How does a protein grip a surface that mixes acidic side chains with aromatic rings? Carboxylates give up their water reluctantly, while rings offer flat faces for packing, and a binder has to accommodate both. Our target is a DUF7716 domain-containing protein from Pseudomonas xanthosomatis, and our binder is a nanobody. The structures and binding effects here all come from a predictive model, not from laboratory tests.

Target sequence: MPEFTRISLREALTNVETLDGDHSLYLPQNIALWTAHCLAIVEDPDAFEDYDAWDNPCEMAAIGYRYVLQCDDLISISEHLRETHPAPTYEQLFEAFIFYFENDAFI

Starting nanobody: QVQLVESGGGLVQPGGSLRLSCAASRSISSIQQVGWYRQAPGKERESVASHLRTGYIRYADSVKGRFTISRDNAKNTVYLQMNSLKPEDTAVYYCTTRAPRSPRSSWGQGTQVTVSS

Here is the predicted structure of the unmutated complex.
Amino acid sequence: MPEFTRISLREALTNVETLDGDHSLYLPQNIALWTAHCLAIVEDPDAFEDYDAWDNPCEMAAIGYRYVLQCDDLISISEHLRETHPAPTYEQLFEAFIFYFENDAFI
Amino acid sequence: QVQLVESGGGLVQPGGSLRLSCAASRSISSIQQVGWYRQAPGKERESVASHLRTGYIRYADSVKGRFTISRDNAKNTVYLQMNSLKPEDTAVYYCTTRAPRSPRSSWGQGTQVTVSS
């Protein structure tokens, strides 16, 4: 089985420039688990062959994870937030991330 | 599934310009991201430009200031205006789209751009 790259959600959101923009972010399906220490999976979507009816890779669904956003979205969220908050805190980045995820719009 | 057809490639001298077009088979107004990638012989595919539905645009550092991506949702068309072309811009250029809430992208078959004197 392929091993997936795992990083904390805090690291993913605070270090977006280290991510490959073409890769995708996966988190546990239960959003209540999306804490700073939660392990996110970052992976090239081309590594997956099978997708479920919700367009989630079957390998992610099997371990209770779901597609959340592309890493390019995360980079864009950070860049947009920095236009008004040049040194954002993790809490500000997380709020912007959640808002974008829920609303398909920048905070 | 969106079908994408690129056009506008060709042979151009250094310093010249080309405009690439990408016609989509269905509405792109709800598409989360449209973009352009390129691949030169023997090299890995690289992102050139992306345009989010939010209006946010990103370019690769190697093309900033020279290339402009735009989308015309009414015509279901994506454009890449390429100015001040250099030999290193020689590649097959692919149009891509990504639907909301999906990690999967749709790709065109590509159009060749060759920059040579």

Residues are numbered sequentially along each chain, without an antibody numbering scheme. Each mutant is built on, and compared with, the best design so far, which we call the reference.

What happens with L52Y in the nanobody's CDR2 and R98K in its CDR3? Predicted affinity increases. The leucine only grazes the target, whereas tyrosine packs against target S76, Y100 and F106 and hydrogen-bonds to D73 and S76. A ring tipped with a hydroxyl plausibly suits this half-aromatic, half-polar spot. Lysine keeps the arginine's links to target Q70 and D73 but gives up its hydrogen bond to Y67. We cannot divide the credit, and both substitutions enter the reference.

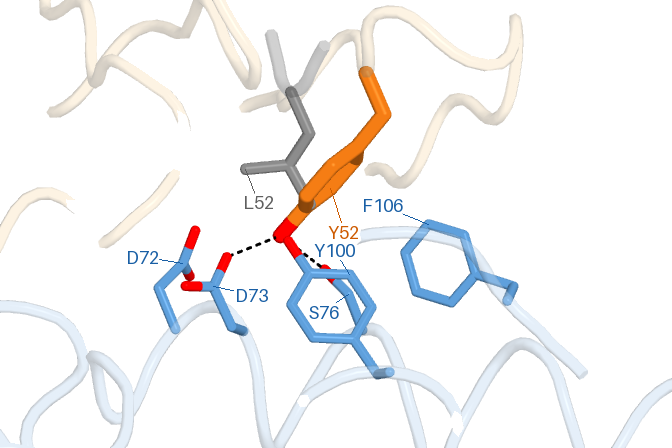
L52Y is shown near target D73, S76, Y100 and F106, with the old side chain gray, the new one orange and target residues blue. These views use one predicted model apiece and draw its polar contacts as dashes; the text goes by what most predictions agree on, which may be fewer bonds.

How does S105L, in CDR3, fare? It comes out behind in the prediction. Serine hydrogen-bonds to target Q70, while leucine can only lean against it. Nonpolar contact seems a poor exchange beside an amide.

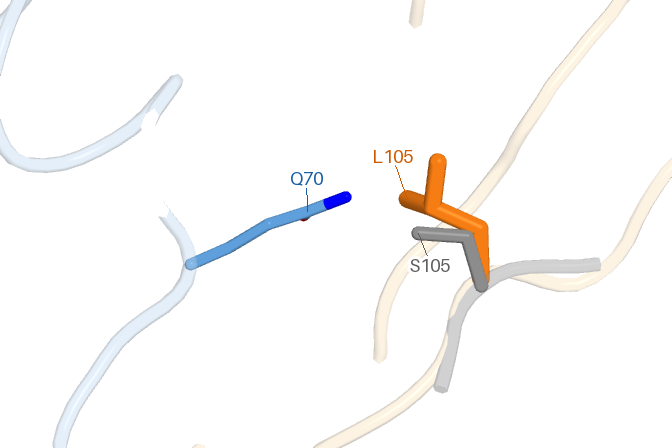
S105L is shown beside target Q70.

Suppose S105L is paired with T54S in CDR2? This mutant is inferior by the score. Leucine again gives up the hydrogen bond to target Q70. Serine, lacking threonine's methyl group, leaves target A105 and merely brushes F106. Since S105L is unfavorable alone, we cannot blame T54S.

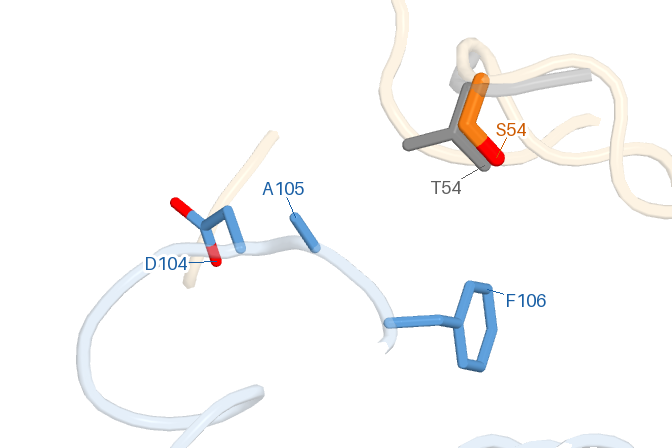
T54S is shown near target D104, A105 and F106.

What about Y52F with T54D, both in CDR2? Predicted affinity decreases sharply, and the model cannot place the nanobody reliably. Phenylalanine lacks the hydroxyl that reaches target D73 and S76, and aspartate brings negative charge near target D104. Either could be responsible.

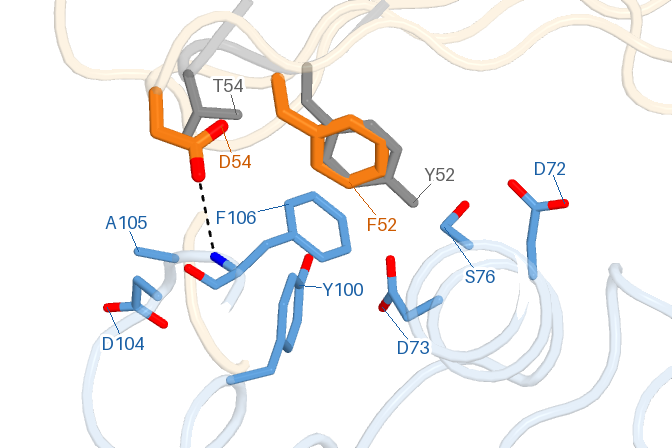
Y52F and T54D are shown near target D73, S76, Y100, D104 and F106.

What does Y56N do in CDR2? The mutant is predicted to bind far more weakly, with no dependable binding geometry. The tyrosine rests against target S76, H80 and F106 and hydrogen-bonds to the H80 backbone. Asparagine is probably too small to cover that stretch.

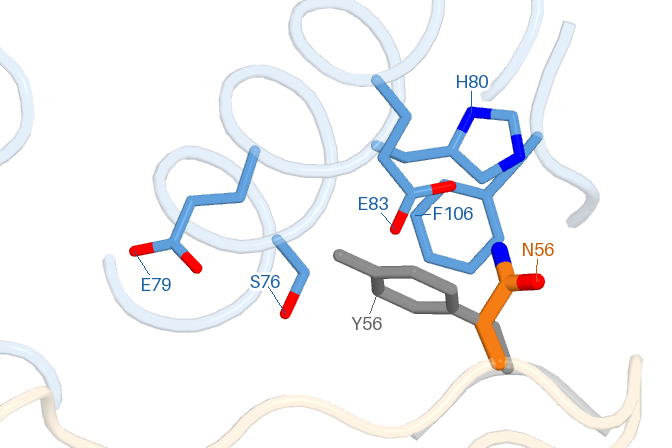
The Y56N mutant is laid onto the earlier design's pose, near target S76, H80 and F106.

And if T54D is combined with Y52L? The pair falls far behind in the prediction, again without a credible placement. The starting nanobody docks with leucine at 52, so suspicion falls on the aspartate, which target D104 may repel. T54D is never tested alone, however.

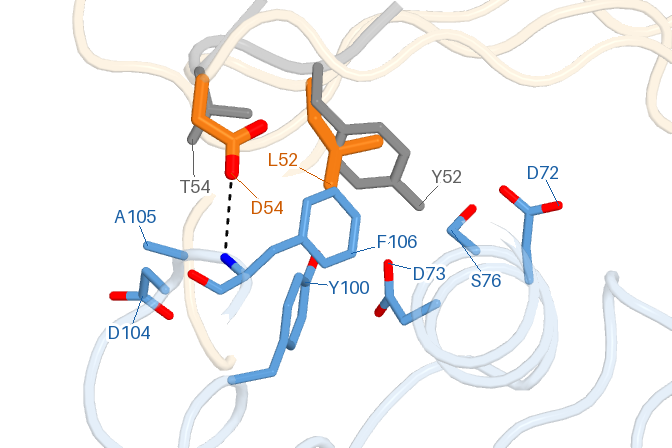
Y52L and T54D are shown near target D73, S76, Y100, D104 and F106.

What follows from R58H in CDR2? Predicted affinity drops steeply, and the docking becomes uncertain. Arginine forms a salt bridge with target D72, hydrogen-bonds to its backbone and to S76, and lies along I75 and E79. Histidine, shorter and mostly neutral, presumably cannot do all this.

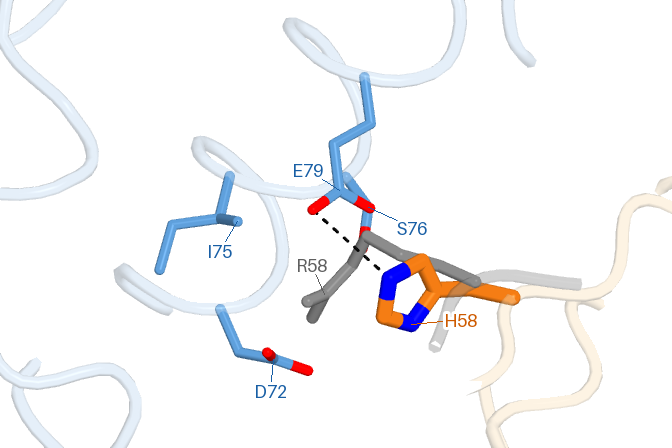
R58H is shown near target D72, I75, S76 and E79.

How does the model treat S50T, also in CDR2? It predicts weaker binding. Serine hydrogen-bonds to target D72, but threonine hardly reaches it, and the nanobody's S47 loses its own bond to D72. The added methyl may turn the hydroxyl away.

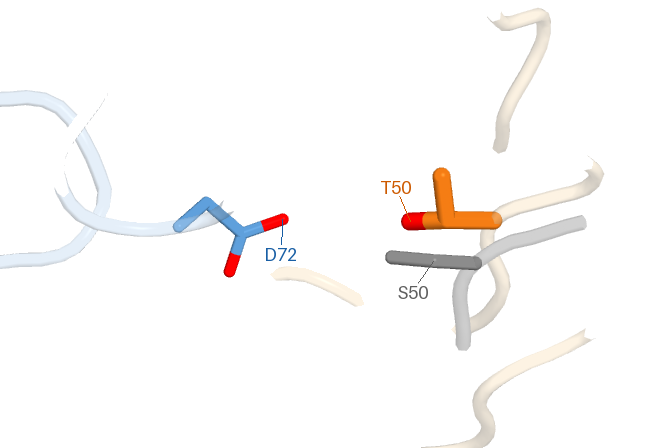
S50T is shown beside target D72.

Where does R101I, in CDR3, leave us? It is far inferior by the score, with no trustworthy arrangement of the complex. Arginine pairs with target D104 and donates hydrogen bonds to the backbone of target F101 and E102. Isoleucine's side chain can do neither, which likely explains the loss.

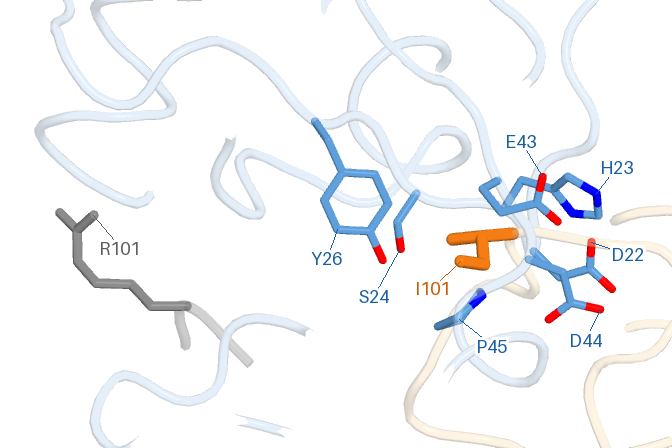
The R101I mutant is laid onto the earlier design's pose, with target D22, H23, S24, Y26, E43, D44 and P45 drawn.

What of R53G in CDR2 together with S102W in CDR3? Predicted binding is much weaker, and the model finds no convincing fit. The arginine only skims target D104, and the serine bonds to target Y67 through its backbone, so these contacts explain little. Glycine might loosen its loop, or tryptophan might crowd the interface.

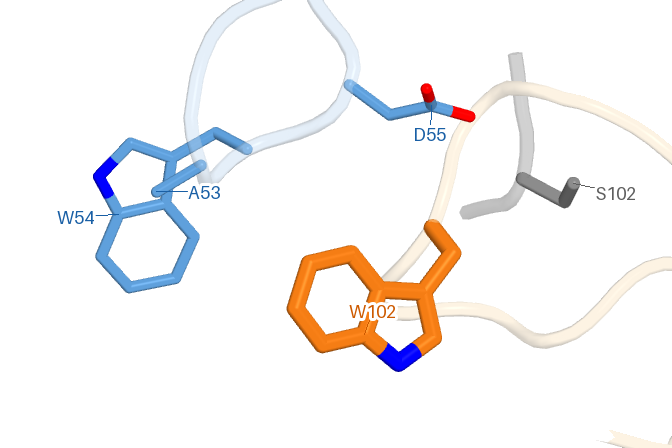
S102W is shown near target A53, W54 and D55.

How do T54I and S105A perform together? They come out behind in the prediction. Isoleucine keeps the packing on target A105 and adds F106, while alanine loses hold of target Q70. The lost hydrogen bond may outweigh the extra packing, though neither substitution is isolated.

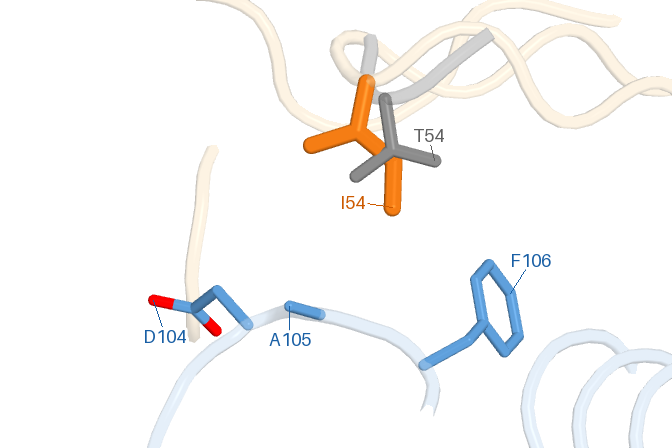
T54I is shown near target D104, A105 and F106.

What if Y52L accompanies S105H? Predicted affinity decreases greatly. Leucine makes only glancing contact with target D73 and Y100, histidine scarcely meets target Q70, and the nanobody's Q32 loses its bonds to target Y100 and D104. This fits a role for the tyrosine without proving one.

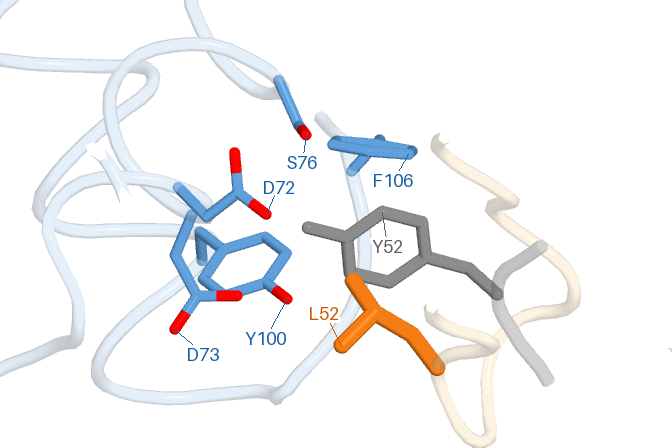
Y52L is shown near target D73, S76, Y100 and F106.

What comes of Q32K in CDR1 with R101Q in CDR3? The mutant is far inferior by the score. Lysine gains a salt bridge to target D73 but drops glutamine's hydrogen bonds to target Y100 and the D104 backbone. Glutamine at 101 loses arginine's grip on target F101, E102 and D104. Evidently the new charge pairing does not cover the losses.

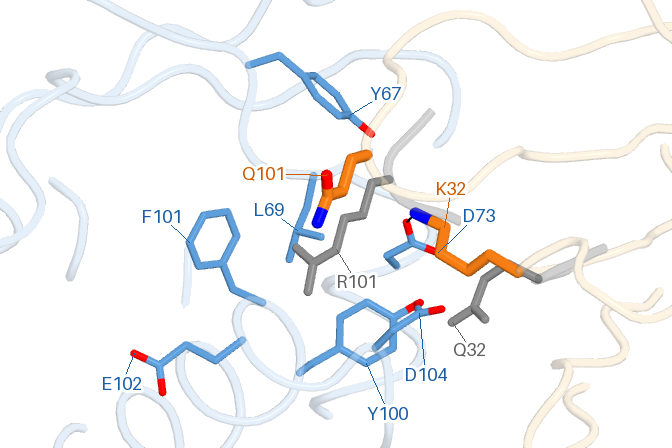
Q32K and R101Q are shown near target D73, Y100, F101, E102 and D104.

How about R58K with S105I? Predicted binding is much weaker. Neither new side chain keeps a stable contact, so the arginine's network around target D72 and the serine's bond to target Q70 both vanish. Lysine retains the charge, hinting that arginine's shape matters too, although S105I clouds the comparison.

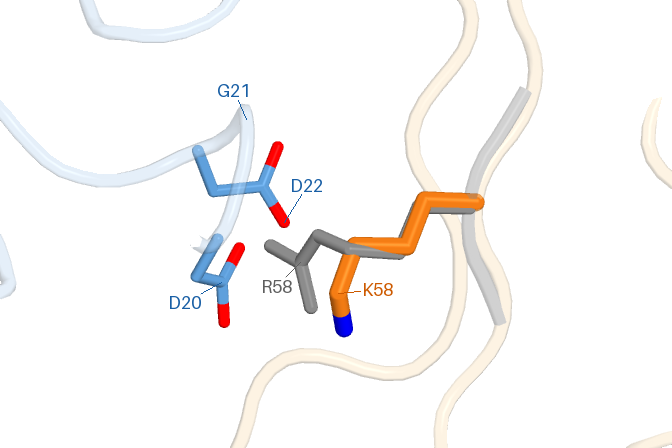
For R58K, the old binder is laid onto the new pose, with target D20, G21 and D22 drawn.

What does S105R do in CDR3? Predicted affinity increases greatly, and this mutant becomes the reference. Arginine preserves the hydrogen bond to target Q70 and adds a salt bridge with D72. That combination, which leucine, alanine, histidine and isoleucine do not achieve, probably explains the gain. It comes even though the nanobody's framework residues Y37 and S47 lose contacts.

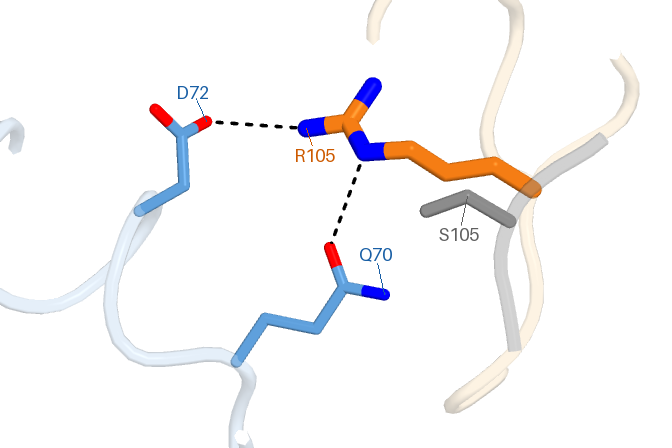
S105R is shown with target Q70 and D72.

How does I31M in CDR1 fare alongside Y56H in CDR2? The pair lands far behind in the prediction. Neither residue at 31 engages the target consistently. Histidine still packs on target H80 and F106, but loses tyrosine's contact with S76 and its bond to the H80 backbone.

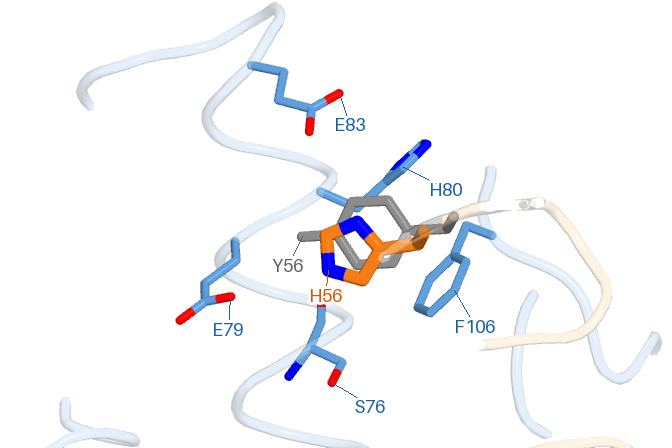
Y56H, from the mutant with I31M, is shown near target S76, H80 and F106.

And Y56H with A99E in CDR3? Predicted affinity decreases. Histidine gives up the same contacts, and position 99 has no lasting partner before or after. The nanobody's R101 also loses its bond to the backbone of target E102.

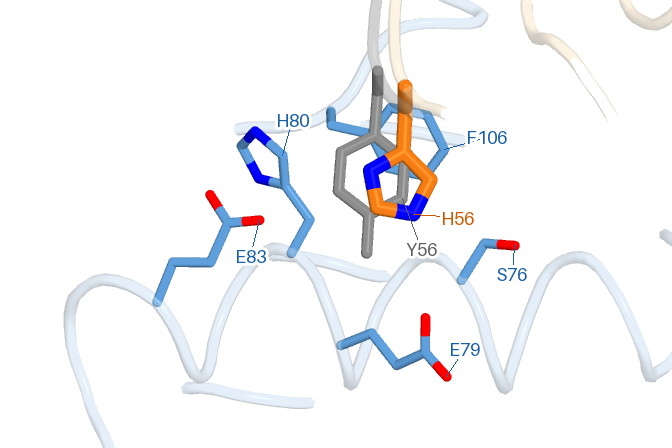
Y56H, from the mutant with A99E, is shown near target S76, H80 and F106.

What does Y56H do by itself? It is predicted to bind far more weakly. Again the smaller ring touches target H80 and F106 but misses S76 and the backbone hydrogen bond, so, as with asparagine, insufficient reach is a likely cause. The contacts do not explain why the loss is milder with A99E.

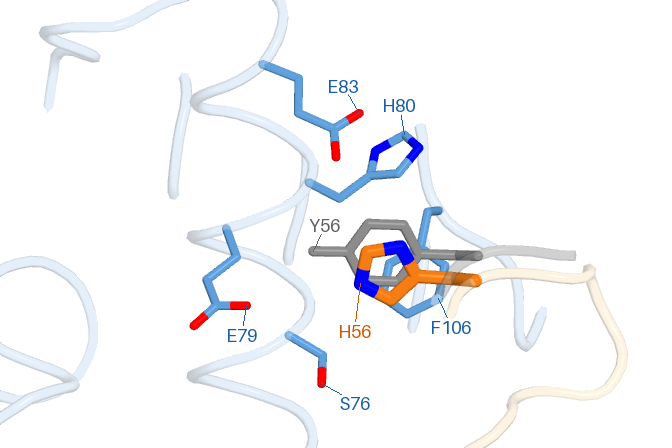
Y56H is shown near target S76, H80 and F106.

The best design overall carries L52Y, R98K and S105R. It comes out far ahead of the start in the prediction, with a confidently modelled interface.

Final nanobody: QVQLVESGGGLVQPGGSLRLSCAASRSISSIQQVGWYRQAPGKERESVASHYRTGYIRYADSVKGRFTISRDNAKNTVYLQMNSLKPEDTAVYYCTTKAPRSPRRSWGQGTQVTVSS

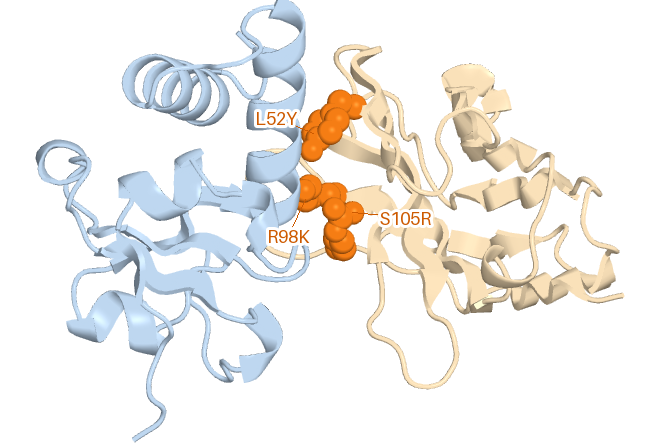
The final complex is shown with the target pale blue, the binder pale orange and the side chains that differ from the start as orange spheres.

So what does this target want from a binder? The predictions favor long, positive side chains that also donate hydrogen bonds: the nanobody's R58 and R105 at target D72, its K98 at target D72 and D73, and its R101 at target D104 and the neighboring backbone. They favor tyrosines at binder positions 52 and 56, where the rings pack against target S76 and F106 while making polar bonds. A small serine suits binder position 50, and the best design retains Q32 against target Y100.

The predictions discourage shortening the arginines, shrinking the tyrosines and putting a nonpolar side chain opposite target Q70. More tentatively, they also argue against an acid at binder position 54, beside an already acidic surface.